# Designing a minibinder against ribosomal protein S16

The target is eukaryotic S16, a protein of the small (40S) ribosomal subunit. The site is mostly the face of a β-sheet, with neighboring loops and a helix at its edge, and the binder is a 70-residue helical miniprotein.

Target sequence: MSQGQELEQVQCFGRKKTAVAVTYCKRGRGLIKINGCPIELVEPEILRFKAFEPILLLGKSRFAGVDMRIRVKGGGHTSQIYAIRQSIAKALVAFYQKYVDEQSKKEIKDILVRYDRTLLVADPRRCEPKKFGGRGARARFQKSYR

Starting binder: PPFDFAAIRGALSGDELLDVLEAQIEETGELLSERAVDILLNAYAKGLDDPEEREEAVEEFEEALEEEEQ

This is the structural model for those sequences.
Amino acid sequence: MSQGQELEQVQCFGRKKTAVAVTYCKRGRGLIKINGCPIELVEPEILRFKAFEPILLLGKSRFAGVDMRIRVKGGGHTSQIYAIRQSIAKALVAFYQKYVDEQSKKEIKDILVRYDRTLLVADPRRCEPKKFGGRGARARFQKSYR
Amino acid sequence: PPFDFAAIRGALSGDELLDVLEAQIEETGELLSERAVDILLNAYAKGLDDPEEREEAVEEFEEALEEEEQ
């Protein structure tokens, strides 16, 4: 597989509690599969639209040029769906940043953040656990996304 | 430059491990192989809360990454 030089690919993680999803996104024709099954068949059915949120928000046309293969394990049904939706959103943003342009990536990111910040960012409660009692402990362990 | 294994070994939880990996993938532009992904996901299925299982999974994961670099 190293022949053919599929250089237009990205890999992102989505997380919710103990669930982890990995999305492998490459240039393609709009295929999205979760654990080998089309995203249209994801279970449980009542959460299917939650997994589709990045696609519904951004439009099928932005996904028509990419293929996404998603692997998810851990957690329960709800957590897995949240992990999946996050990994899809992050993967498209990353793909546009590397292989399309920064302006289009910014538009996509703004749309996603305006709707639901957790599509791109883990639970905000862990964003910056600054503390006043433990100087020097894990001071480098801050996460800050713009 | 390959993945920073010292940071990977230093992760104290499964969530921290994923944060480290994601940051390194973004910074280096290198992707995990299908084999490395399988190892990572299987470790999560077994439960990274068990320290012995986590250490074994991290070691196997690092071996897969080293093999991909050869």

The structures and outcomes here are all computed, not measured. Each variant is built on the current lead, the best design so far, and compared with it. All mutations are in the binder.

## 1. E22K/I25F

In our computational screen, E22K/I25F is predicted to weaken binding. Both helix 2 residues originally rest against target F13, and E22 also forms a salt bridge with target K90. Lysine would face a like charge there, and phenylalanine may crowd F13. The variant has no reliable pose, so both explanations are inferences.

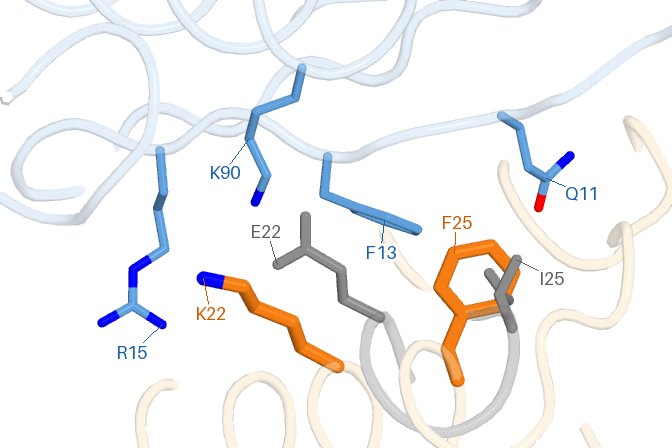
E22K/I25F near target F13 and K90, with old side chains in gray, new ones in orange and target residues in blue. Each close-up shows one of several predicted models, with close polar atoms joined by dashes; the description keeps to bonds found in a majority of the models.

## 2. G29W/V37L

The model says G29W/V37L weakens the interface. Binder G29 sits in a loop grazing target K98, while V37 in helix 3 packs against target V22. Both mutations add bulk, which may not fit, but the new placement is too uncertain to show a clash.

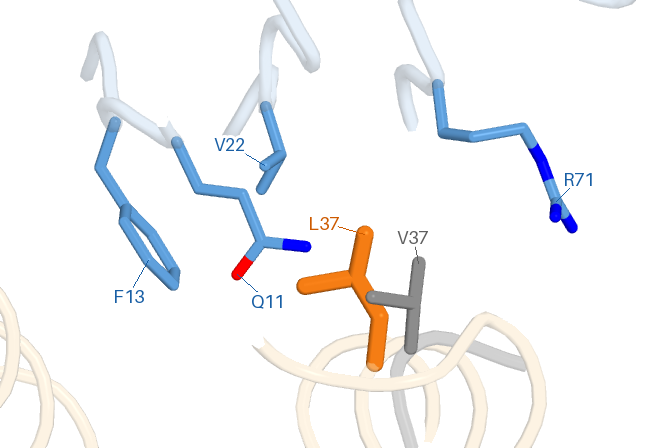
V37L with target Q11, F13, V22 and R71.

## 3. L31P

L31P appears to have little effect on predicted binding, and the starting design stays the lead. The loop leucine lies across target Q9, V10, Q11 and Y24, and proline keeps all but V10. A compact nonpolar ring seems an adequate substitute.

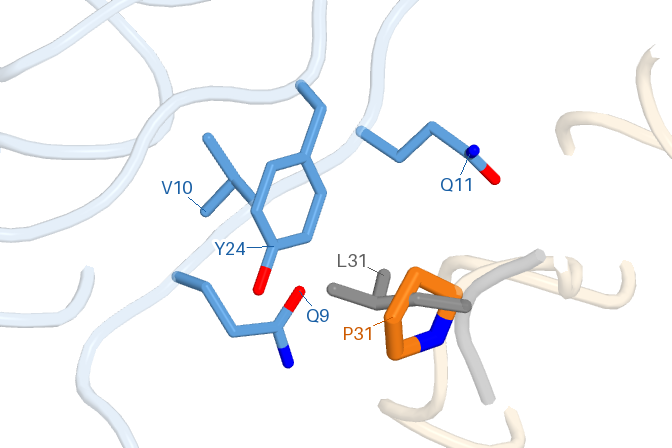
L31P with target Q9, V10, Q11 and Y24.

## 4. D19H

Our screen predicts that D19H leaves binding about the same, so it is not adopted. Histidine gives up this helix 2 position's salt bridge to target R15 and finds no lasting partner. Binder D15 also loses its backbone hydrogen bond to R15. Apparently neither interaction is essential here.

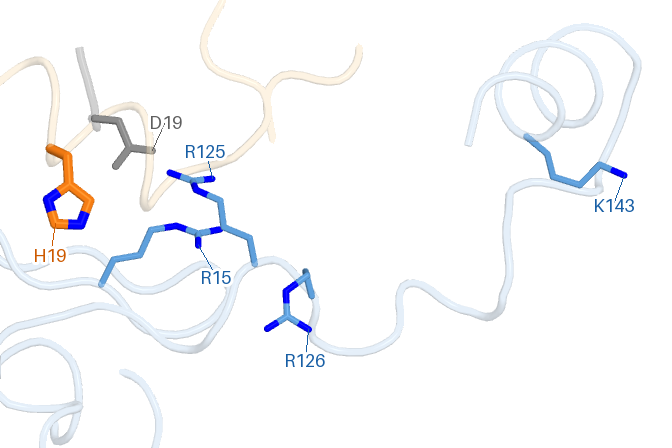
D19H with target R15, R125, R126 and K143.

## 5. I25D/L31H

According to the model, I25D/L31H weakens the interface, and no dependable pose emerges. Aspartate puts a charge where isoleucine touched target F13, and histidine brings polarity to the loop's contact with the target strand around Q11. Either could be costly, since polar groups must shed water to pack.

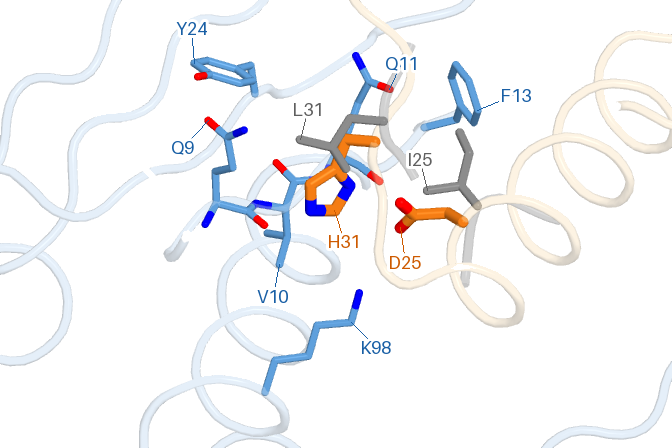
I25D/L31H laid onto the earlier design's pose, with target Q9, Q11, F13 and Y24 among the residues drawn.

## 6. L12E/E34D

L12E/E34D appears to improve predicted binding and becomes the current lead. Binder loop position 12 has no persistent target contact before or after. In helix 3, D34 keeps the glutamate's salt bridges to target R69 and R71, and binder Y44 gains packing against target T18.

The shorter acid might seat the helix better, or E12 might suit this basic target by adding negative charge. The pair does not separate these possibilities.

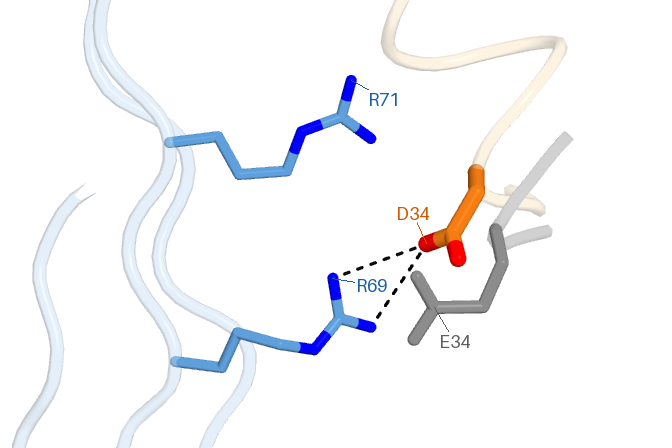
E34D with target R69 and R71.

## 7. L31S/D34Q

In the screen, L31S/D34Q is predicted to weaken binding sharply, leaving no trustworthy pose. Serine offers little surface to replace leucine's packing on target Q9, V10, Q11 and Y24. Glutamine can hydrogen-bond, but lacks the charge that paired with target R69 and R71. Two anchors are probably compromised together.

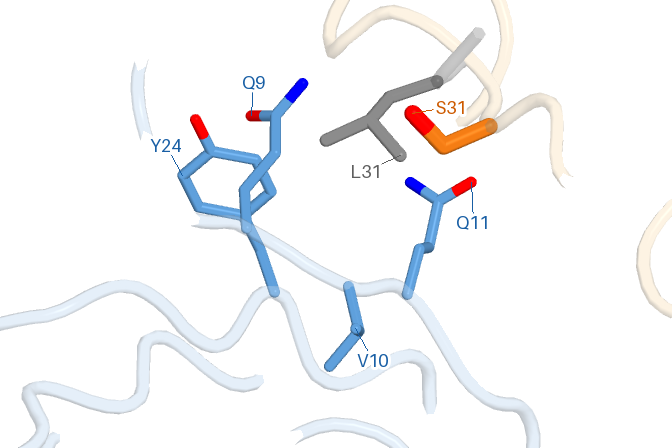
L31S with target Q9, V10, Q11 and Y24.

## 8. G29Y/D38W

The model says G29Y/D38W greatly weakens the interface. Tyrosine replaces the loop glycine near target K98, and tryptophan replaces a helix 3 aspartate paired with target R71. Lost charge pairing and added bulk are both plausible causes, though the binder cannot be placed well enough to tell.

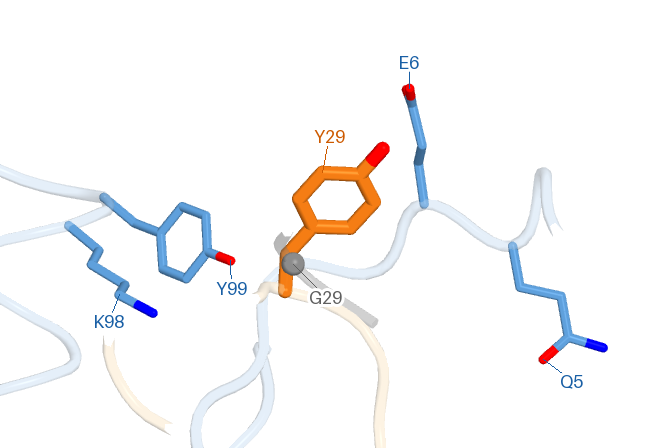
G29Y with target Q5, E6, K98 and Y99.

## 9. L32N

L32N appears to impair predicted binding severely. This loop leucine packs on target Q11 and F13 while its backbone hydrogen-bonds to Q11. Asparagine is similar in size and has the same backbone groups, yet the variant has no convincing pose. The hydrophobic side chain likely matters, either by covering the target or by holding the loop in shape.

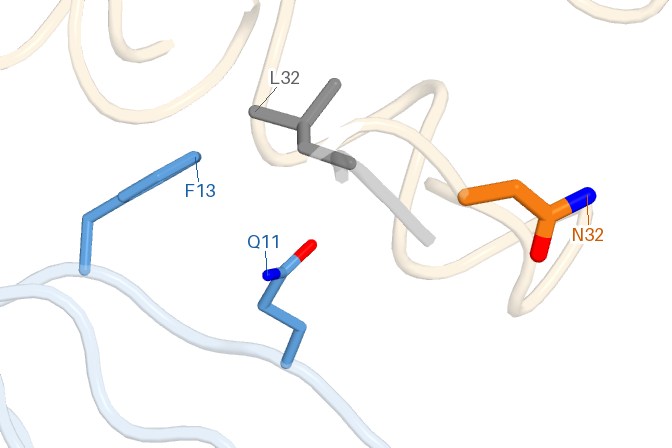
L32N laid onto the earlier design's pose, with target Q11 and F13.

## 10. L41M/E55R

Our screen predicts stronger binding for L41M/E55R, which is carried forward. In helix 3, L41 packs on target V20, V22, R71 and K73. Methionine keeps these and reaches V72, while position 55 in helix 4 has no regular target contact with either side chain.

The pose shifts, with binder Y44 gaining a hydrogen bond to the backbone of target K17 and binder D15 losing a salt bridge to target R126. A longer, flexible methionine may fit the sheet better, although E55R could contribute indirectly.

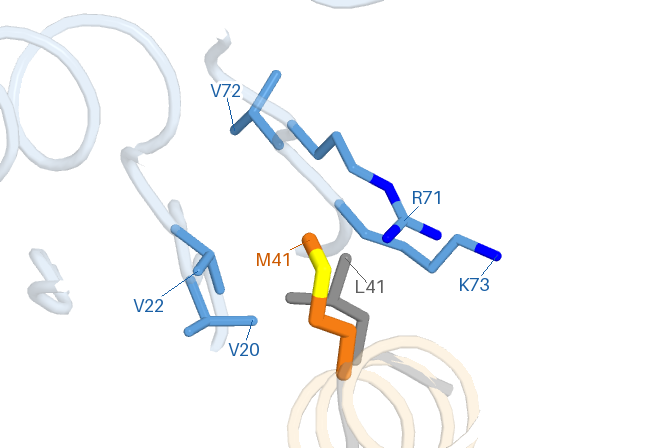
L41M with target V20, V22, R71, V72 and K73.

## 11. F5R

The model says F5R strengthens the interface, making this the current lead. Neither side chain at this helix 1 position stays in touch with the target. The pose moves, and binder L21 regains packing on target F13 that had lapsed since the start. The effect is presumably indirect, and the contacts do not explain how it arises.

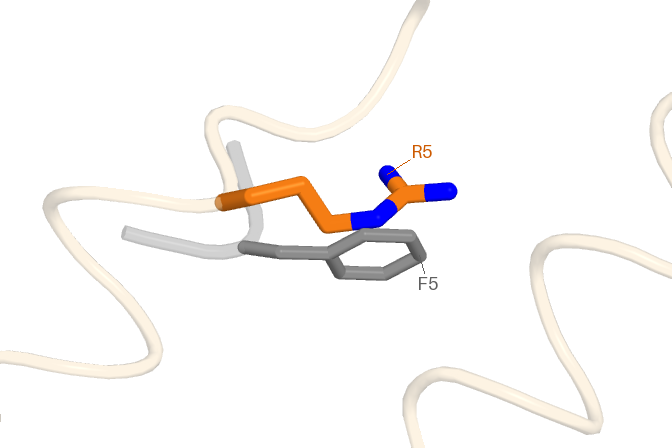
F5R, with no target residue close enough to be drawn.

## 12. L21V/G29A

L21V/G29A appears to impair predicted binding. The shorter valine in helix 2 no longer reaches target F13, and A29 only brushes target K98 and Y99. In the shifted pose, binder I25 leaves F13 and binder M41 leaves target R71, though binder E22 gains a salt bridge to target R15.

Thinner packing could be responsible. So could losing glycine, which allows loop conformations that other residues resist.

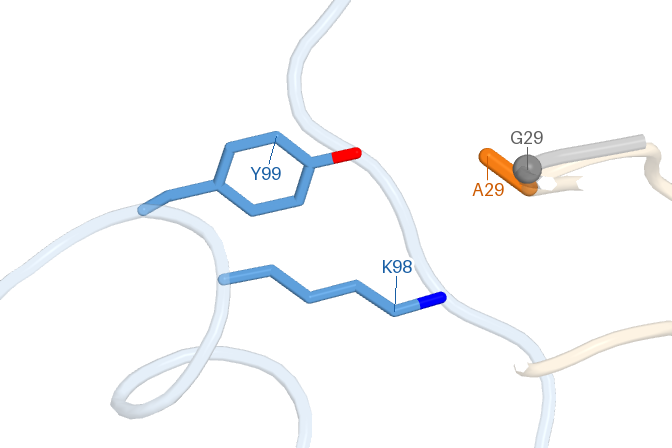
G29A with target K98 and Y99.

## 13. G29D/M41L

In our screen, G29D/M41L is predicted to weaken binding. D29 makes a new salt bridge to target K98, but the pose shifts, and the return to leucine at binder position 41 gives up target V72.

This fits a preference for methionine at 41, and equally one for glycine at 29, since neither mutation is tested alone. A new salt bridge does not guarantee a better design.

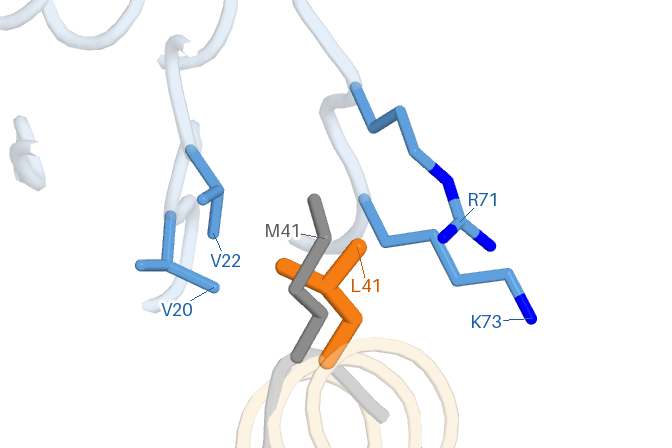
M41L with the old binder laid onto the new pose, alongside target V20, V22, R71 and K73.

## 14. N42D

The model says N42D leaves the interface about as strong, and the lead is unchanged. This helix 3 position trades a hydrogen bond with target K73 for a salt bridge. The cost of stripping water from the charges may cancel their attraction.

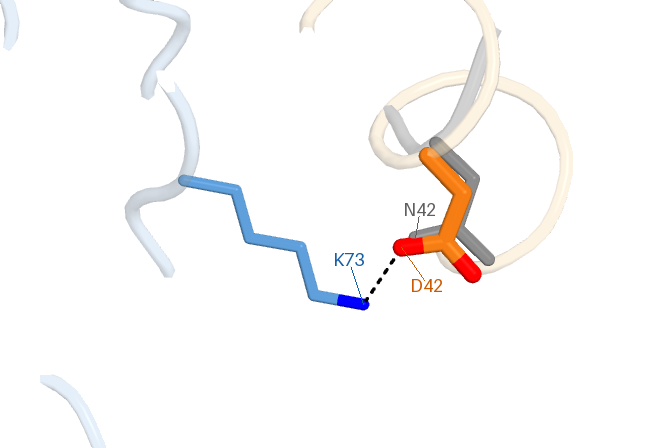
N42D with target K73.

## 15. L18M/D19E

L18M/D19E appears to impair predicted binding. In helix 2, M18 keeps leucine's contacts with target F13 and R15, but E19 loses the salt bridge and only skims R15. Binder E22 picks up R15 while losing a hydrogen bond to the F13 backbone, and binder L21 comes off F13.

D19H lost the same salt bridge without a penalty, so that alone is a poor explanation. A subtler change in how the helix sits may be involved.

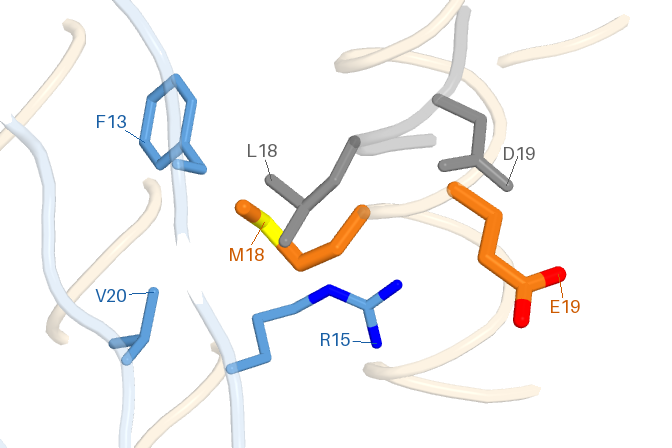
L18M/D19E with target F13, R15 and V20.

## 16. E22I/I25S

The screen predicts much weaker binding for E22I/I25S. I22 still packs on target F13, but cannot make glutamate's salt bridge to target K90 or its hydrogen bond to the F13 backbone. S25 retains only a glancing contact with target Q11, where isoleucine covered Q11 and F13.

As the pose shifts, binder L18 and L21 leave F13, and binder L31 leaves target Y24. Binder E26 takes over K90, which apparently cannot offset the wider losses.

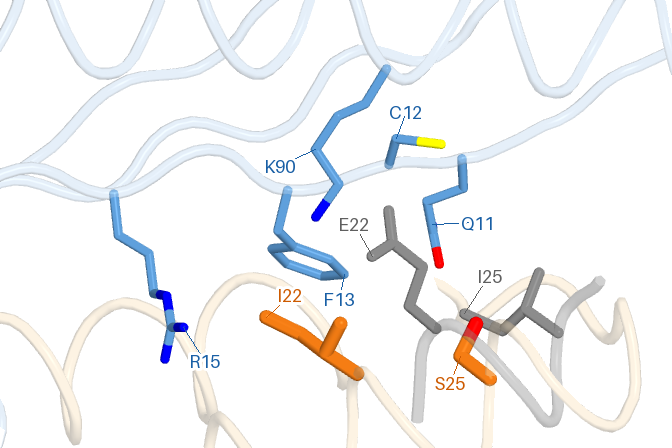
E22I/I25S with target Q11, C12, F13, R15 and K90.

## 17. V37A/L40V

According to the model, V37A/L40V leaves interface strength roughly intact, so the lead stays. Both helix 3 side chains shrink: A37 leaves target V22 and just grazes R71, while V40 loses target F13. Binder L21 and I25 also come off F13.

Meanwhile, binder D38 gains a salt bridge to target K73, and binder M41 reaches target A21. These gains may balance the lost packing.

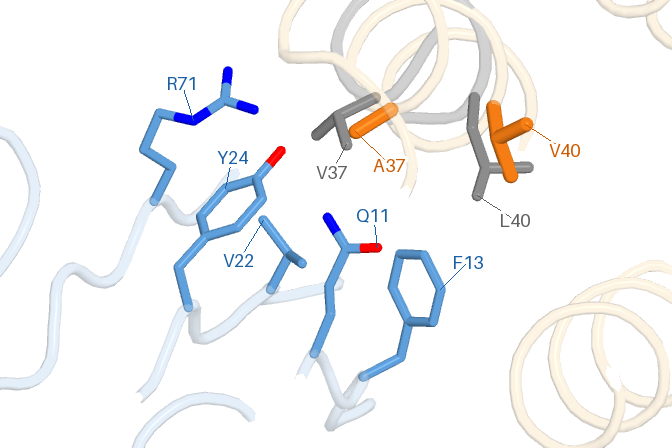
V37A/L40V with target Q11, F13, V22, Y24 and R71.

## 18. D15A/V37A

D15A/V37A appears to improve predicted binding and is kept. In helix 2, A15 gives up a salt bridge to target R15. A37 again leaves target V22, making only light contact with Q11 and R71.

The pose shifts so that binder E22 pairs with R15, and binder D34 and D38 pack against target R71 and K73, respectively. Binder L21 and I25 lose their packing on target F13, and E22 its hydrogen bond to that backbone. Alanine at 37 may let helix 3 settle closer, but the previous variant gained nothing overall with it, so D15A or retaining L40 may matter too.

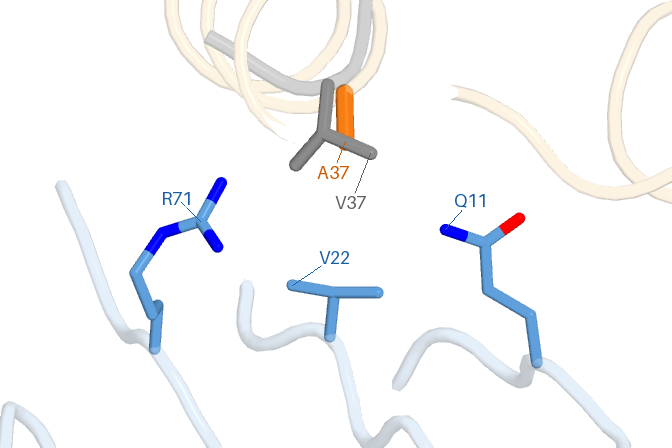
V37A with target Q11, V22 and R71.

## What this target wants from a binder

The best design carries F5R/L12E/D15A/E34D/V37A/L41M/E55R. It is predicted to bind far better than the start, with a confidently modelled interface.

Final binder: PPFDRAAIRGAESGAELLDVLEAQIEETGELLSDRAADILMNAYAKGLDDPEERREAVEEFEEALEEEEQ

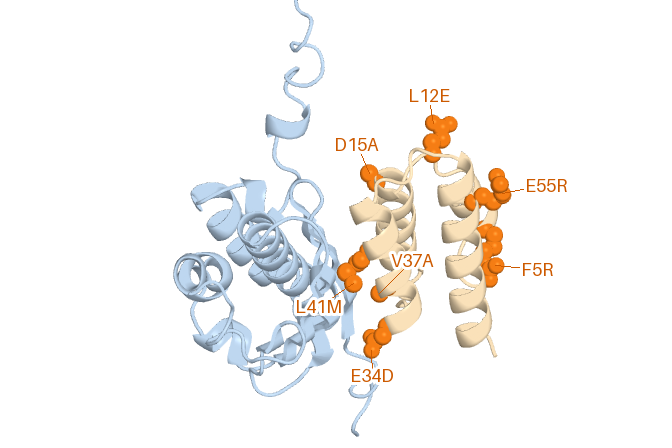
The final complex, with the target in pale blue, the binder in pale orange and side chains that differ from the start as orange spheres.

The predictions favor hydrophobic cover over target F13, V20 and V22, supplied by binder L18, L40 and M41. Binder Y44 extends it to target T18 and hydrogen-bonds to the K17 backbone. In the binder loop, position 31 accepts leucine or proline, while L32, whose backbone bonds to target Q11, has the clearest single-mutation case for staying hydrophobic.

Around this patch, the predictions favor acids facing the target's basic residues: binder E22 toward R15 and K90, D34 toward R69 and R71, and D38 toward R71. Binder positions 19 and 42 are more forgiving, and position 37 can be small.

The modelled results argue against polar residues at binder positions 25, 31 and 32, removing the acids at 22, 34 or 38, and replacing G29. Except for L32N, those warnings come from paired mutations, so they are less certain for any one position.